Engineer: The target is crossover junction endodeoxyribonuclease RuvC: MRILGIDPGLRRTGYACVKINARGGEPTLVEAGVLRIATTGPLHARLLQIRTELLEVLADLKPDHAAVETLFSHVKHAQTAIIMGHARGVLLTTMAEKKLLITEFAPKEVKRAVTGNGNATKEQVRRAVMAQCGLRTLKGPHDASDAIAIALTAARRLALDSTSR

The starting minibinder is: PPLTPEERARRIFDAYFAIGPFAQRRLREVLKEEGFTDADVERYIRQFEEEDERDPGRYLRDR

Modelled complex:
């Protein structure tokens, strides 16, 4: 079973794919990367590129499930929240069209699932992700670690559900 | 002043993380779309990976 975690953004959207065993055990990181997004041009063209890039990811990685954070951020800039909403909407509709089962998590749920602390800092999340995936380095600010954290959260939710039934 | 080719390649390399074969191919595609030859792409990626191995804390200081 493969689970795709998505961290939406119009400037940069991170993705991570994890695999879980039918017998249980820790999830395995399969892939992690960034969608190619045009830095210039009209909004509708940039949104189309997000869709096109996601379709390529889905075709190659063939996930069974998708996970995304809920958009309940109190961002300081309303325009930033609106732009993230555009990107998130395109990602959600594309995954729904492809019949992926989509689960949403609150940011505190993701933090608690990977660190044990719902108020963990971004750096604490990054370190927990690296430890759990056996990564020696993880480039960039926190975009990669956020996508991986979302995927790991969904993997653990599905593992608990299967053992309870 | 405009960025050198190496500086442009480095910024792209830093902006794209790539774990796994699919993501590695996508990084190379982005560099080629920016006008780098196949040979330059592989040379720059090897160079940047070696530089990061020598200075693994670079990403933490670049704030």
């Amino acid at each position: 079973m493969r689970i795709l975690g998505i961290d939406p953004g119009l400037r940069r959207t991170g993705y991570a794919c994890v695999k879980i065993n039918a017998r249980g055990g820790e999830p395995t990181l399969v892939e992690a990367g960034v969608l190619r997004i045009a830095t210039t041009g009209p909004l509708h063209a940039r949104l189309l590129q997000i869709r096109t890039e996601l379709l390529e990811v889905l075709a190659d990685l063939k996930p069974d499930h998708a996970a995304v954070e809920t958009l309940f951020s109190h961002v300081k800039h309303a325009q930033t929240a609106i732009i993230m909403g555009h990107a998130r909407g395109v990602l959600l509709t594309t995954m729904a069209e492809k019949k992926l089962l989509i689960t949403e998590f609150a940011p505190k749920e993701v933090k608690r699932a990977v660190t044990g602390n719902g108020n963990a800092t971004k750096e604490q999340v990054r370190r927990a992700v690296m430890a759990q995936c056996g990564l020696r380095t993880l480039k960039g600010p926190h975009d990669a670690s956020d996508a991986i954290a979302i995927a790991l959260t969904a993997a653990r939710r599905l593992a608990l559900d299967s053992t309870s039934r | 002043p405009p960025l050198t080719p190496e500086e442009r390649a480095r910024r792209i390399f830093d902006a794209y993380f790539a774990i796994g074969p699919f993501a590695q191919r996508r990084l190379r595609e982005v560099l080629k779309e920016e006008g780098f030859t196949d040979a330059d792409v592989e040379r720059y990626i090897r160079q940047f990976e070696e530089e990061d191995e020598r200075d693994p804390g670079r990403y933490l200081r670049d704030r």

Analyst: Every structure and binding outcome here is a computed prediction, not a measurement.

Engineer: Binder Y16 rests against target V34 and R36, and binder A23 makes a backbone hydrogen bond to target E31. What do Y16F and A23D do together?

Analyst: They impair predicted binding, so the starting sequence remains the working design. The variant has no reliable placement. Losing the tyrosine hydroxyl could matter, as could putting an acid beside target E31, but the effects can't be separated.

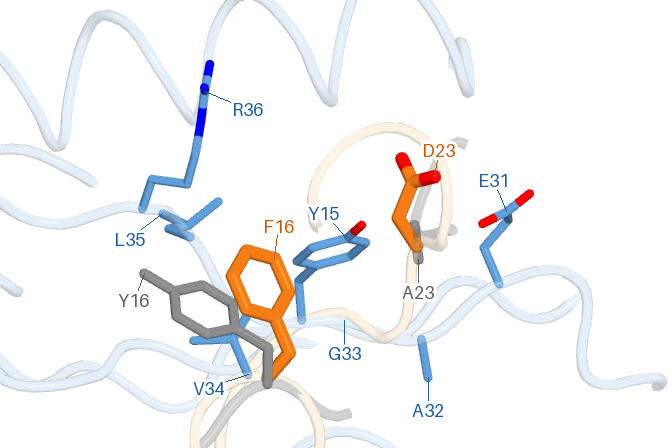
Y16F and A23D laid onto the earlier pose, with old side chains gray, new ones orange and target residues, including E31, V34 and R36, blue. Dashes in these pictures mark polar contacts in a single prediction; the text counts only contacts that most of the models share.

Engineer: Binder loop residue F17 touches target A32, G33, V34, D143 and A144. Does F17P impair binding?

Analyst: No, predicted binding improves greatly, and this becomes the working design. Proline packs against just V34 and A144 on the target. Its ring restricts the backbone, which may hold the loop in a shape that fits.

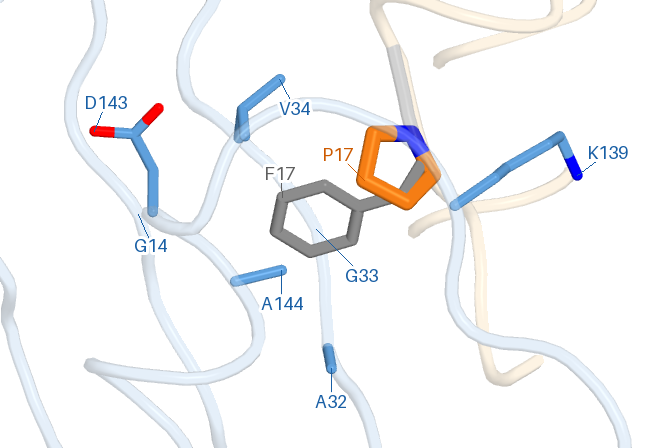
F17P with target A32, V34, D143 and A144.

Engineer: A15, in the binder's first helix, only grazes target R12 and V34. Is A15E enhancing, neutral or detrimental?

Analyst: Neutral for predicted affinity, so it isn't kept. The glutamate forms a salt bridge with target R12, but that may only repay the cost of drawing both charges away from water.

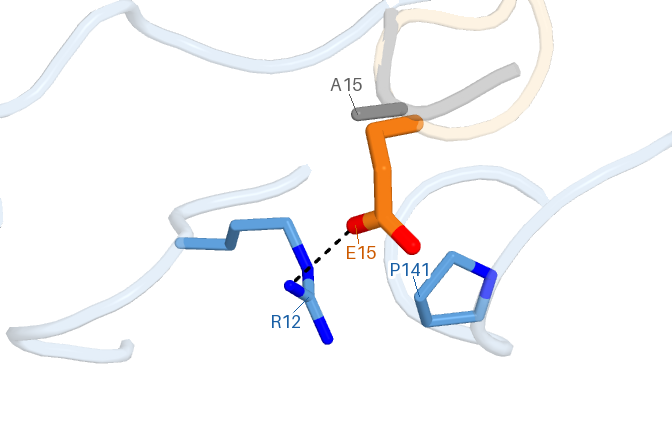
A15E with target R12 and P141.

Engineer: P21, in the binder's second helix, brushes target E31. Does P21R outperform the working design?

Analyst: No, it is predicted to underperform and is dropped. The arginine makes a backbone hydrogen bond to target E31, but binder E53 loses its salt bridge with target R136. Proline may help set the start of this helix.

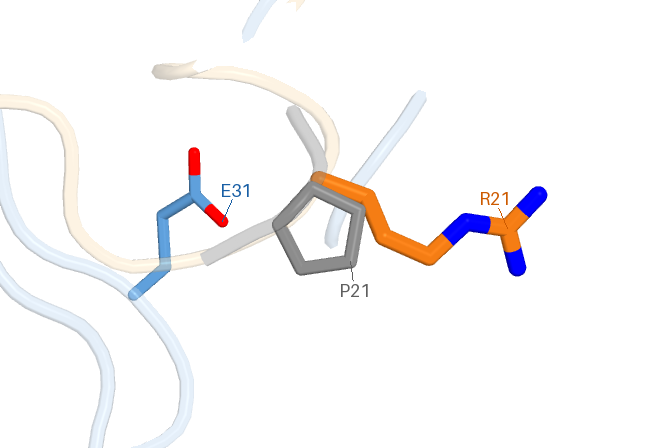
P21R with target E31.

Engineer: Binder F22 lies against target Y15, E56, V57 and D60, with a backbone hydrogen bond to E31. Does F22R favor binding or disfavor it?

Analyst: It disfavors predicted binding, so F22 stays. Arginine gains salt bridges to target E53, E56 and D60 but loses the Y15 contact, and binder E53 again parts from target R136. A flat ring may suit this spot better than added charge.

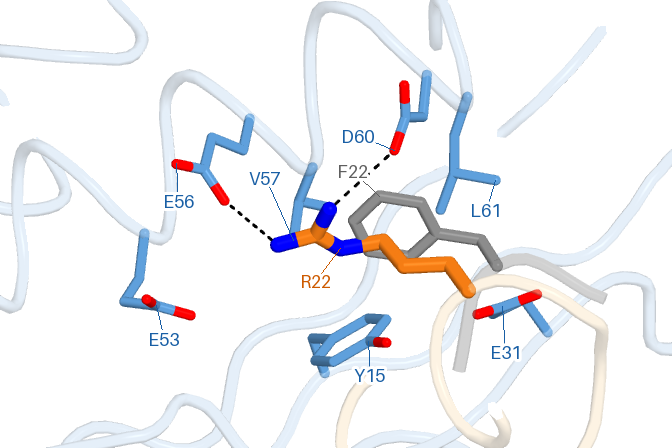
F22R with target Y15, E53, E56, V57 and D60.

Engineer: Binder P21 skims target E31, and binder A23 hydrogen-bonds to it through the backbone. With P21K and A23Y, is binding up, down or flat?

Analyst: Far down in the prediction, and neither is kept. No dependable pose emerges to explain it. Tyrosine might crowd the close approach to target E31, or losing proline might loosen the helix start.

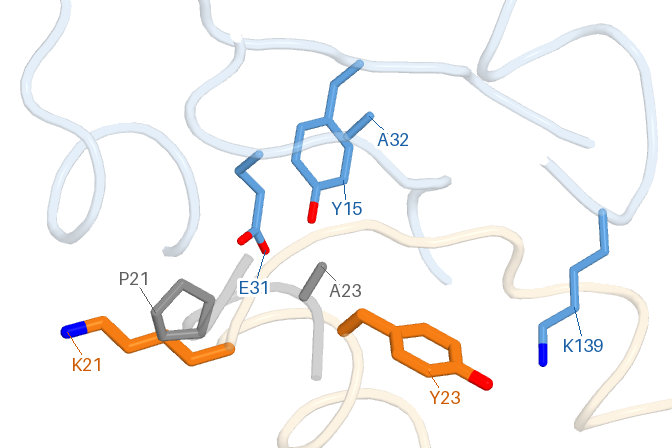
P21K and A23Y with target Y15, E31 and A32.

Engineer: Binder A15 lightly touches target R12 and V34, while A18 in the binder's loop grazes target A32. What do A15R and A18R do?

Analyst: They severely impair predicted binding and are discarded. The pose is uncertain. Repulsion between binder R15 and target R11 and R12 is plausible, but so is crowding at position 18.

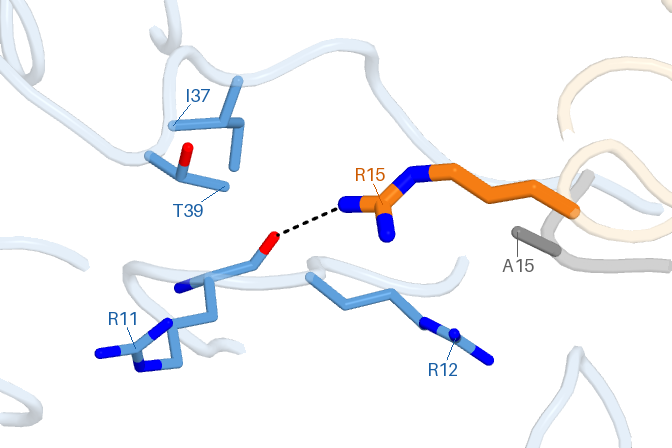
A15R with target R11 and R12.

Engineer: Binder F22 contacts target Y15, E31, E56, V57 and D60, and binder R25 pairs with that D60. Do F22L and R25W impair binding?

Analyst: Yes, modelled binding is much weaker, so the working design stands. Leucine keeps target E31, V57 and D60, while tryptophan finds no steady partner. The binder shifts, and its F13 and E53 lose target K139 and R136, respectively. Either substitution could be unseating the helix.

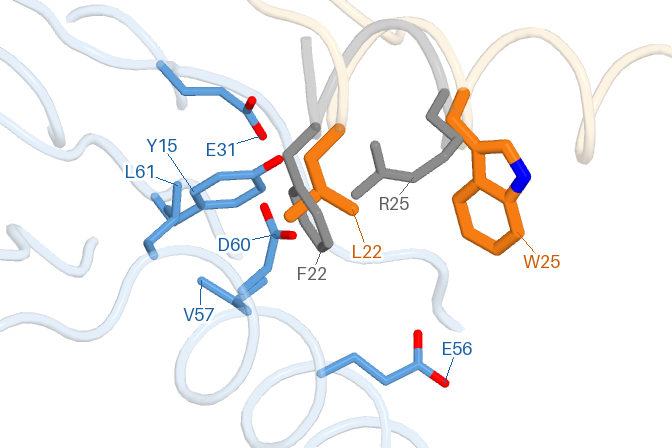
F22L and R25W with target Y15, E56, V57 and D60.

Engineer: G57, in the binder's last loop, has no stable target contact. How would you classify G57D?

Analyst: As neutral for predicted affinity, and it isn't adopted. Aspartate forms a salt bridge with target R127, but the one between binder E53 and target R136 disappears, perhaps cancelling the gain.

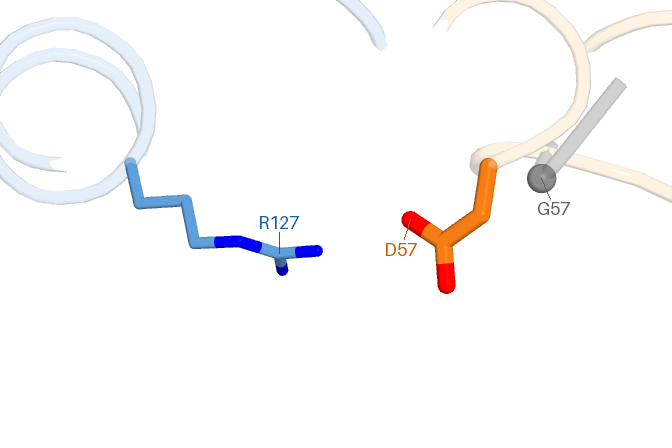
G57D with target R127.

Engineer: E29, in the binder's second helix, just reaches target R36, and binder G57 has no regular partner. Does E29R with G57D outperform the working design?

Analyst: Yes, it is predicted to bind better, and both carry forward. R29 bridges to target E53 and E56, while D57 makes no lasting contact. Binder P17 trades target A144 for L138, and binder F22 leaves target Y15 and E56. Since G57D alone is neutral, matching the acidic target helix with arginine is the likelier cause, though E29R isn't tried alone.

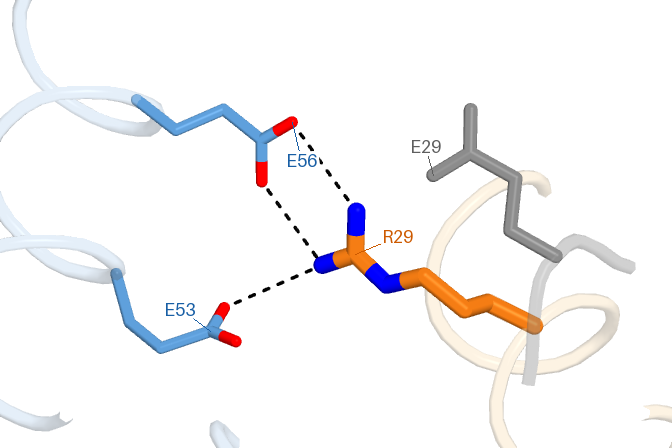
E29R with target E53 and E56.

Engineer: Binder P17 now sits against target V34 and L138. Does P17A favor binding?

Analyst: It disfavors predicted binding, so proline stays. Alanine only brushes target A32, G33, V34, K139 and A144. With both phenylalanine and alanine behind proline, the advantage probably lies in proline's shape and rigidity more than its small size.

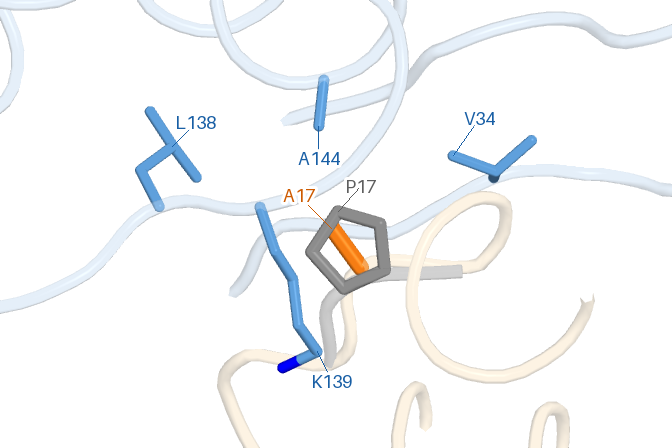
P17A with target V34, L138, K139 and A144.

Engineer: Binder A15 grazes target R12, V34 and P141, and binder loop residue D55 has no steady contact. Up, down or flat for A15E with D55N?

Analyst: Up, by prediction, making this the working design. E15 forms salt bridges with target R11 and R12 and packs against P141, while N55 skims target K139. Binder D57 now engages target R126, M130 and R136, though some other contacts go. A15E alone is neutral in the earlier design, so the gain may depend on the combination.

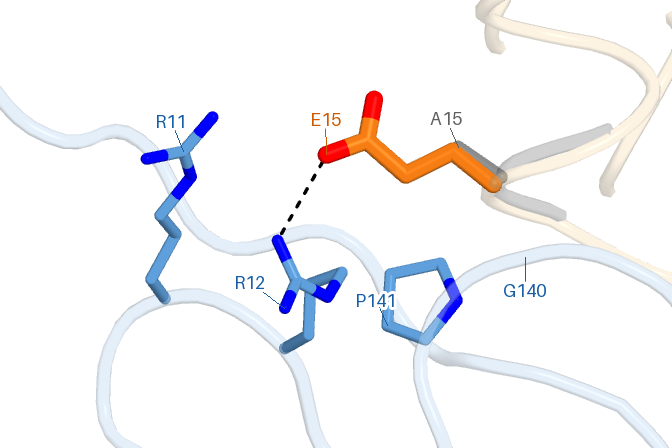
A15E with target R11, R12 and P141.

Engineer: Binder R26 touches target Y15 and V57 and bridges to E31, E56 and D60. D52, in the binder's third helix, meets target T137 and pairs with K139. What do R26S and D52G do?

Analyst: They sharply impair predicted binding and are dropped. Serine has no steady contact, and glycine only grazes target T137. Both positions lose their salt bridges, and glycine may also weaken its helix, so the blame can't be assigned.

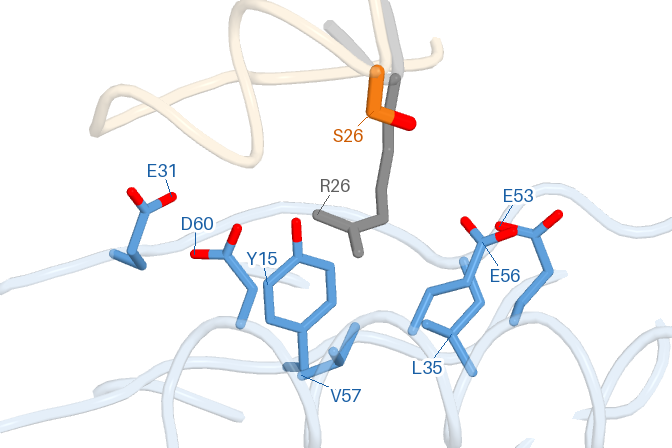
R26S with target Y15, E31, E56, V57 and D60.

Engineer: Binder I19 nestles among target L29, A32 and L135, bonding backbone to backbone with A32. Binder Y59 leans on target R127. Do I19R and Y59F impair binding?

Analyst: Yes, heavily in the prediction, so neither stays. R19 holds no stable contact, F59 scarcely reaches target R127, and binder Y16 loses its packing against target R12, V34 and R36. A charge probably fits poorly in isoleucine's hydrophobic site, though this pair can't isolate that.

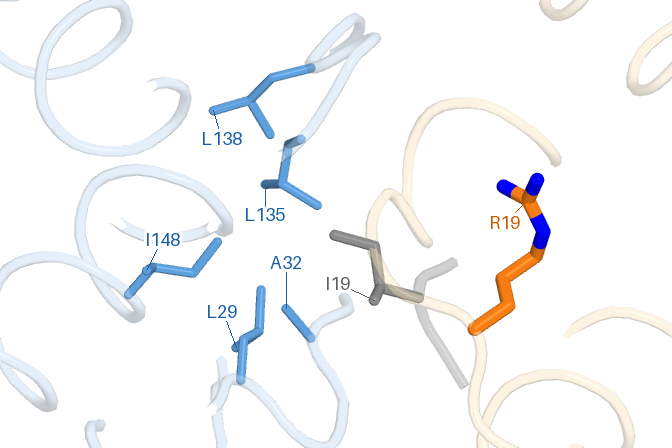
I19R with target L29, A32, L135, L138 and I148.

Engineer: Binder G20 brushes target E31, and binder E34 packs and pairs with target R36. Are G20R and E34W enhancing, neutral or detrimental?

Analyst: Strongly detrimental to predicted affinity, and both are rejected. Without a trustworthy pose, the reasons are guesses: the loop may need glycine's flexibility, and tryptophan cannot replace a salt bridge.

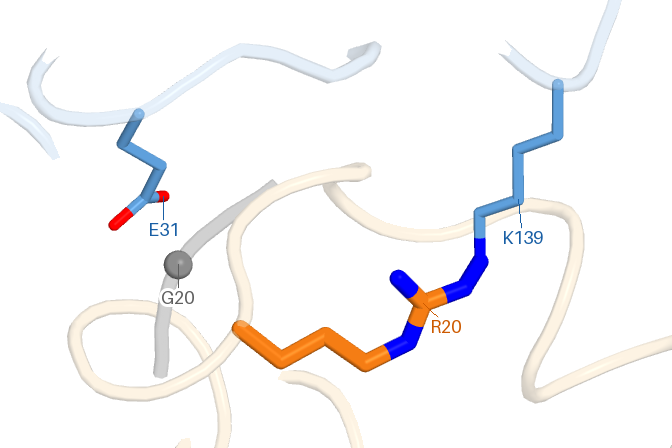
G20R with target E31 and K139.

Engineer: Back to binder I19, which contacts target L29, A32 and L135. Does I19R alone outperform the working design?

Analyst: No, its predicted binding is far worse, so isoleucine stays. Arginine again loses both the packing and the backbone bond, and binder Y16 and E34 lose contacts too. This substitution is enough for a large loss, suggesting that I19 anchors the loop.

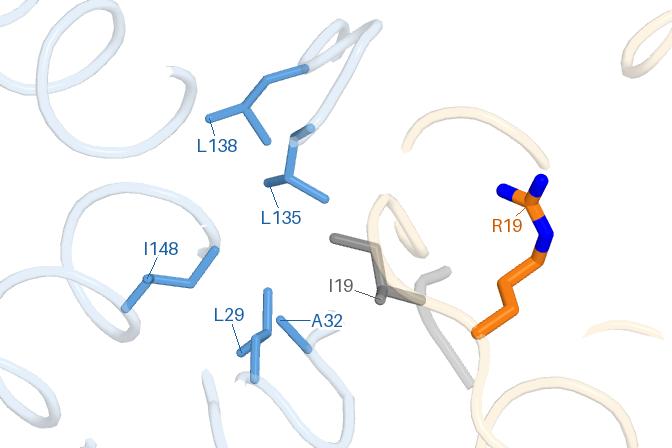
I19R with target L29, A32 and L135.

Engineer: Binder R26 hydrogen-bonds to target Y15, packs against it and V57, and bridges to E31, E56 and D60. Does R26I favor binding or disfavor it?

Analyst: Neither, it seems from the prediction, and R26 is retained. Isoleucine rests on target Y15, while binder F22 exchanges packing against target E31 and L61 for Y15, E56 and V57. Nonpolar contact may make up for the lost salt bridges.

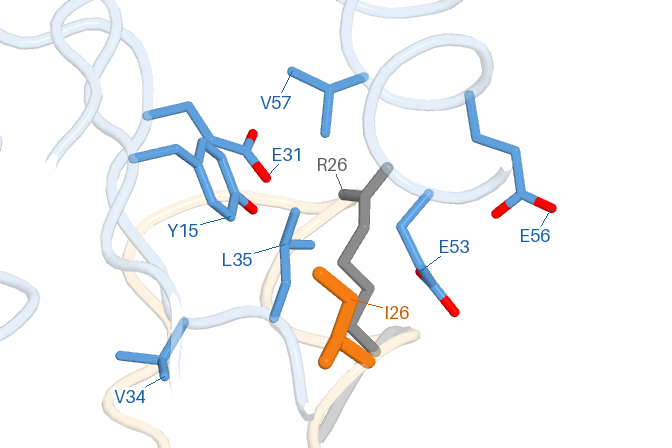
R26I with target Y15, E31, E56 and V57.

Engineer: Binder R29 pairs with target E53 and E56, and binder E34 packs and pairs with target R36. Up, down or flat for R29M with E34D?

Analyst: Predicted binding goes down, so the working design holds. Methionine finds no steady partner, and the shorter aspartate keeps the bridge to target R36 without the packing. Losing positive charge beside the acidic helix may hurt, but either substitution could contribute.

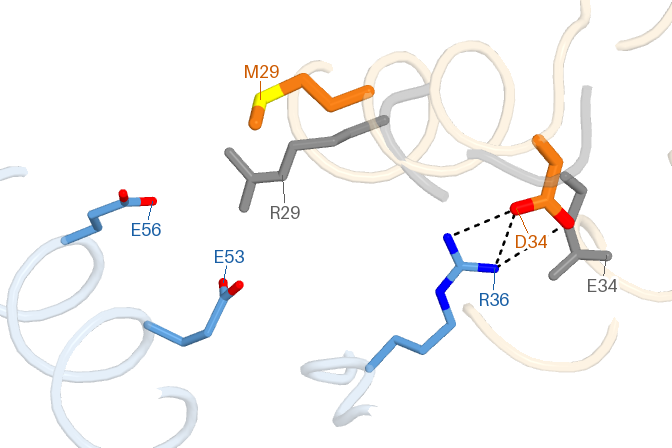
R29M and E34D with target R36, E53 and E56.

Engineer: Binder F22 now touches target E31, D60 and L61, and binder R25 bridges to target E56 and D60. What do F22H and R25N do?

Analyst: They leave predicted binding about unchanged and aren't adopted. Histidine keeps the backbone bond to target E31 and packs against E31 and D60, while asparagine has no lasting contact. Another flat ring apparently serves at 22, and in this pairing the R25 salt bridges seem dispensable.

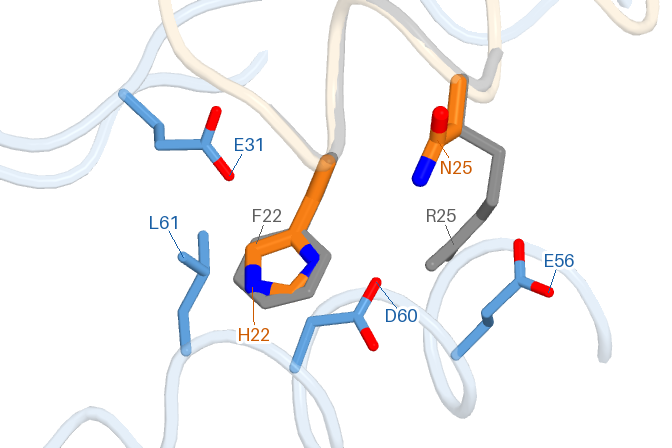
F22H and R25N with target E31, E56, D60 and L61.

Engineer: Which design is best overall?

Analyst: The one carrying A15E, F17P, E29R, D55N and G57D. It has a confidently modelled interface and is predicted to bind far better than the start. Its sequence is: PPLTPEERARRIFDEYPAIGPFAQRRLRRVLKEEGFTDADVERYIRQFEEEDERNPDRYLRDR

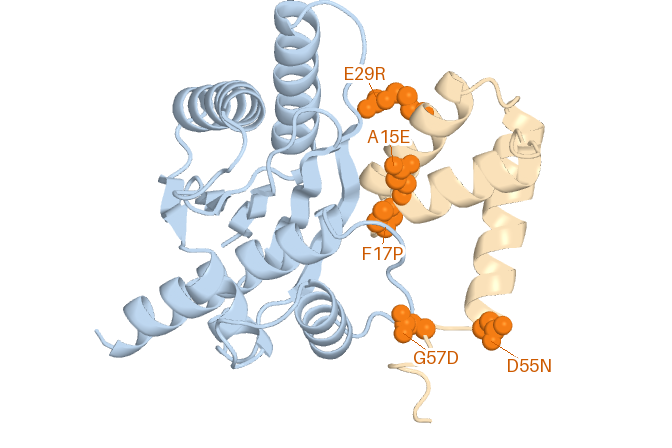
The final complex, with the target pale blue, the binder pale orange and side chains that differ from the start as orange spheres.

Engineer: What does this target want from a binder?

Analyst: The predictions favor a well-shaped loop against the target strand around A32 and V34. The clearest preferences are proline at binder position 17 and hydrophobic isoleucine at 19, with Y16 packing alongside. In the second helix, they favor a flat ring at 22, while 26 accepts either arginine or isoleucine against target Y15.

Around that core, they favor matched charges: binder R29 facing target E53 and E56, binder E15 facing target R11 and R12, and binder E34, D52 and D57 facing target R36, K139 and R126, respectively. That support comes from paired substitutions, and a new salt bridge alone doesn't guarantee a gain.

They argue against arginine at binder positions 19, 21 or 22 and alanine at 17. Less certainly, because the changes come in pairs, they also discourage replacing the small binder residues A18, G20 and A23 with bulky or charged ones, or trimming 26 and 52 together.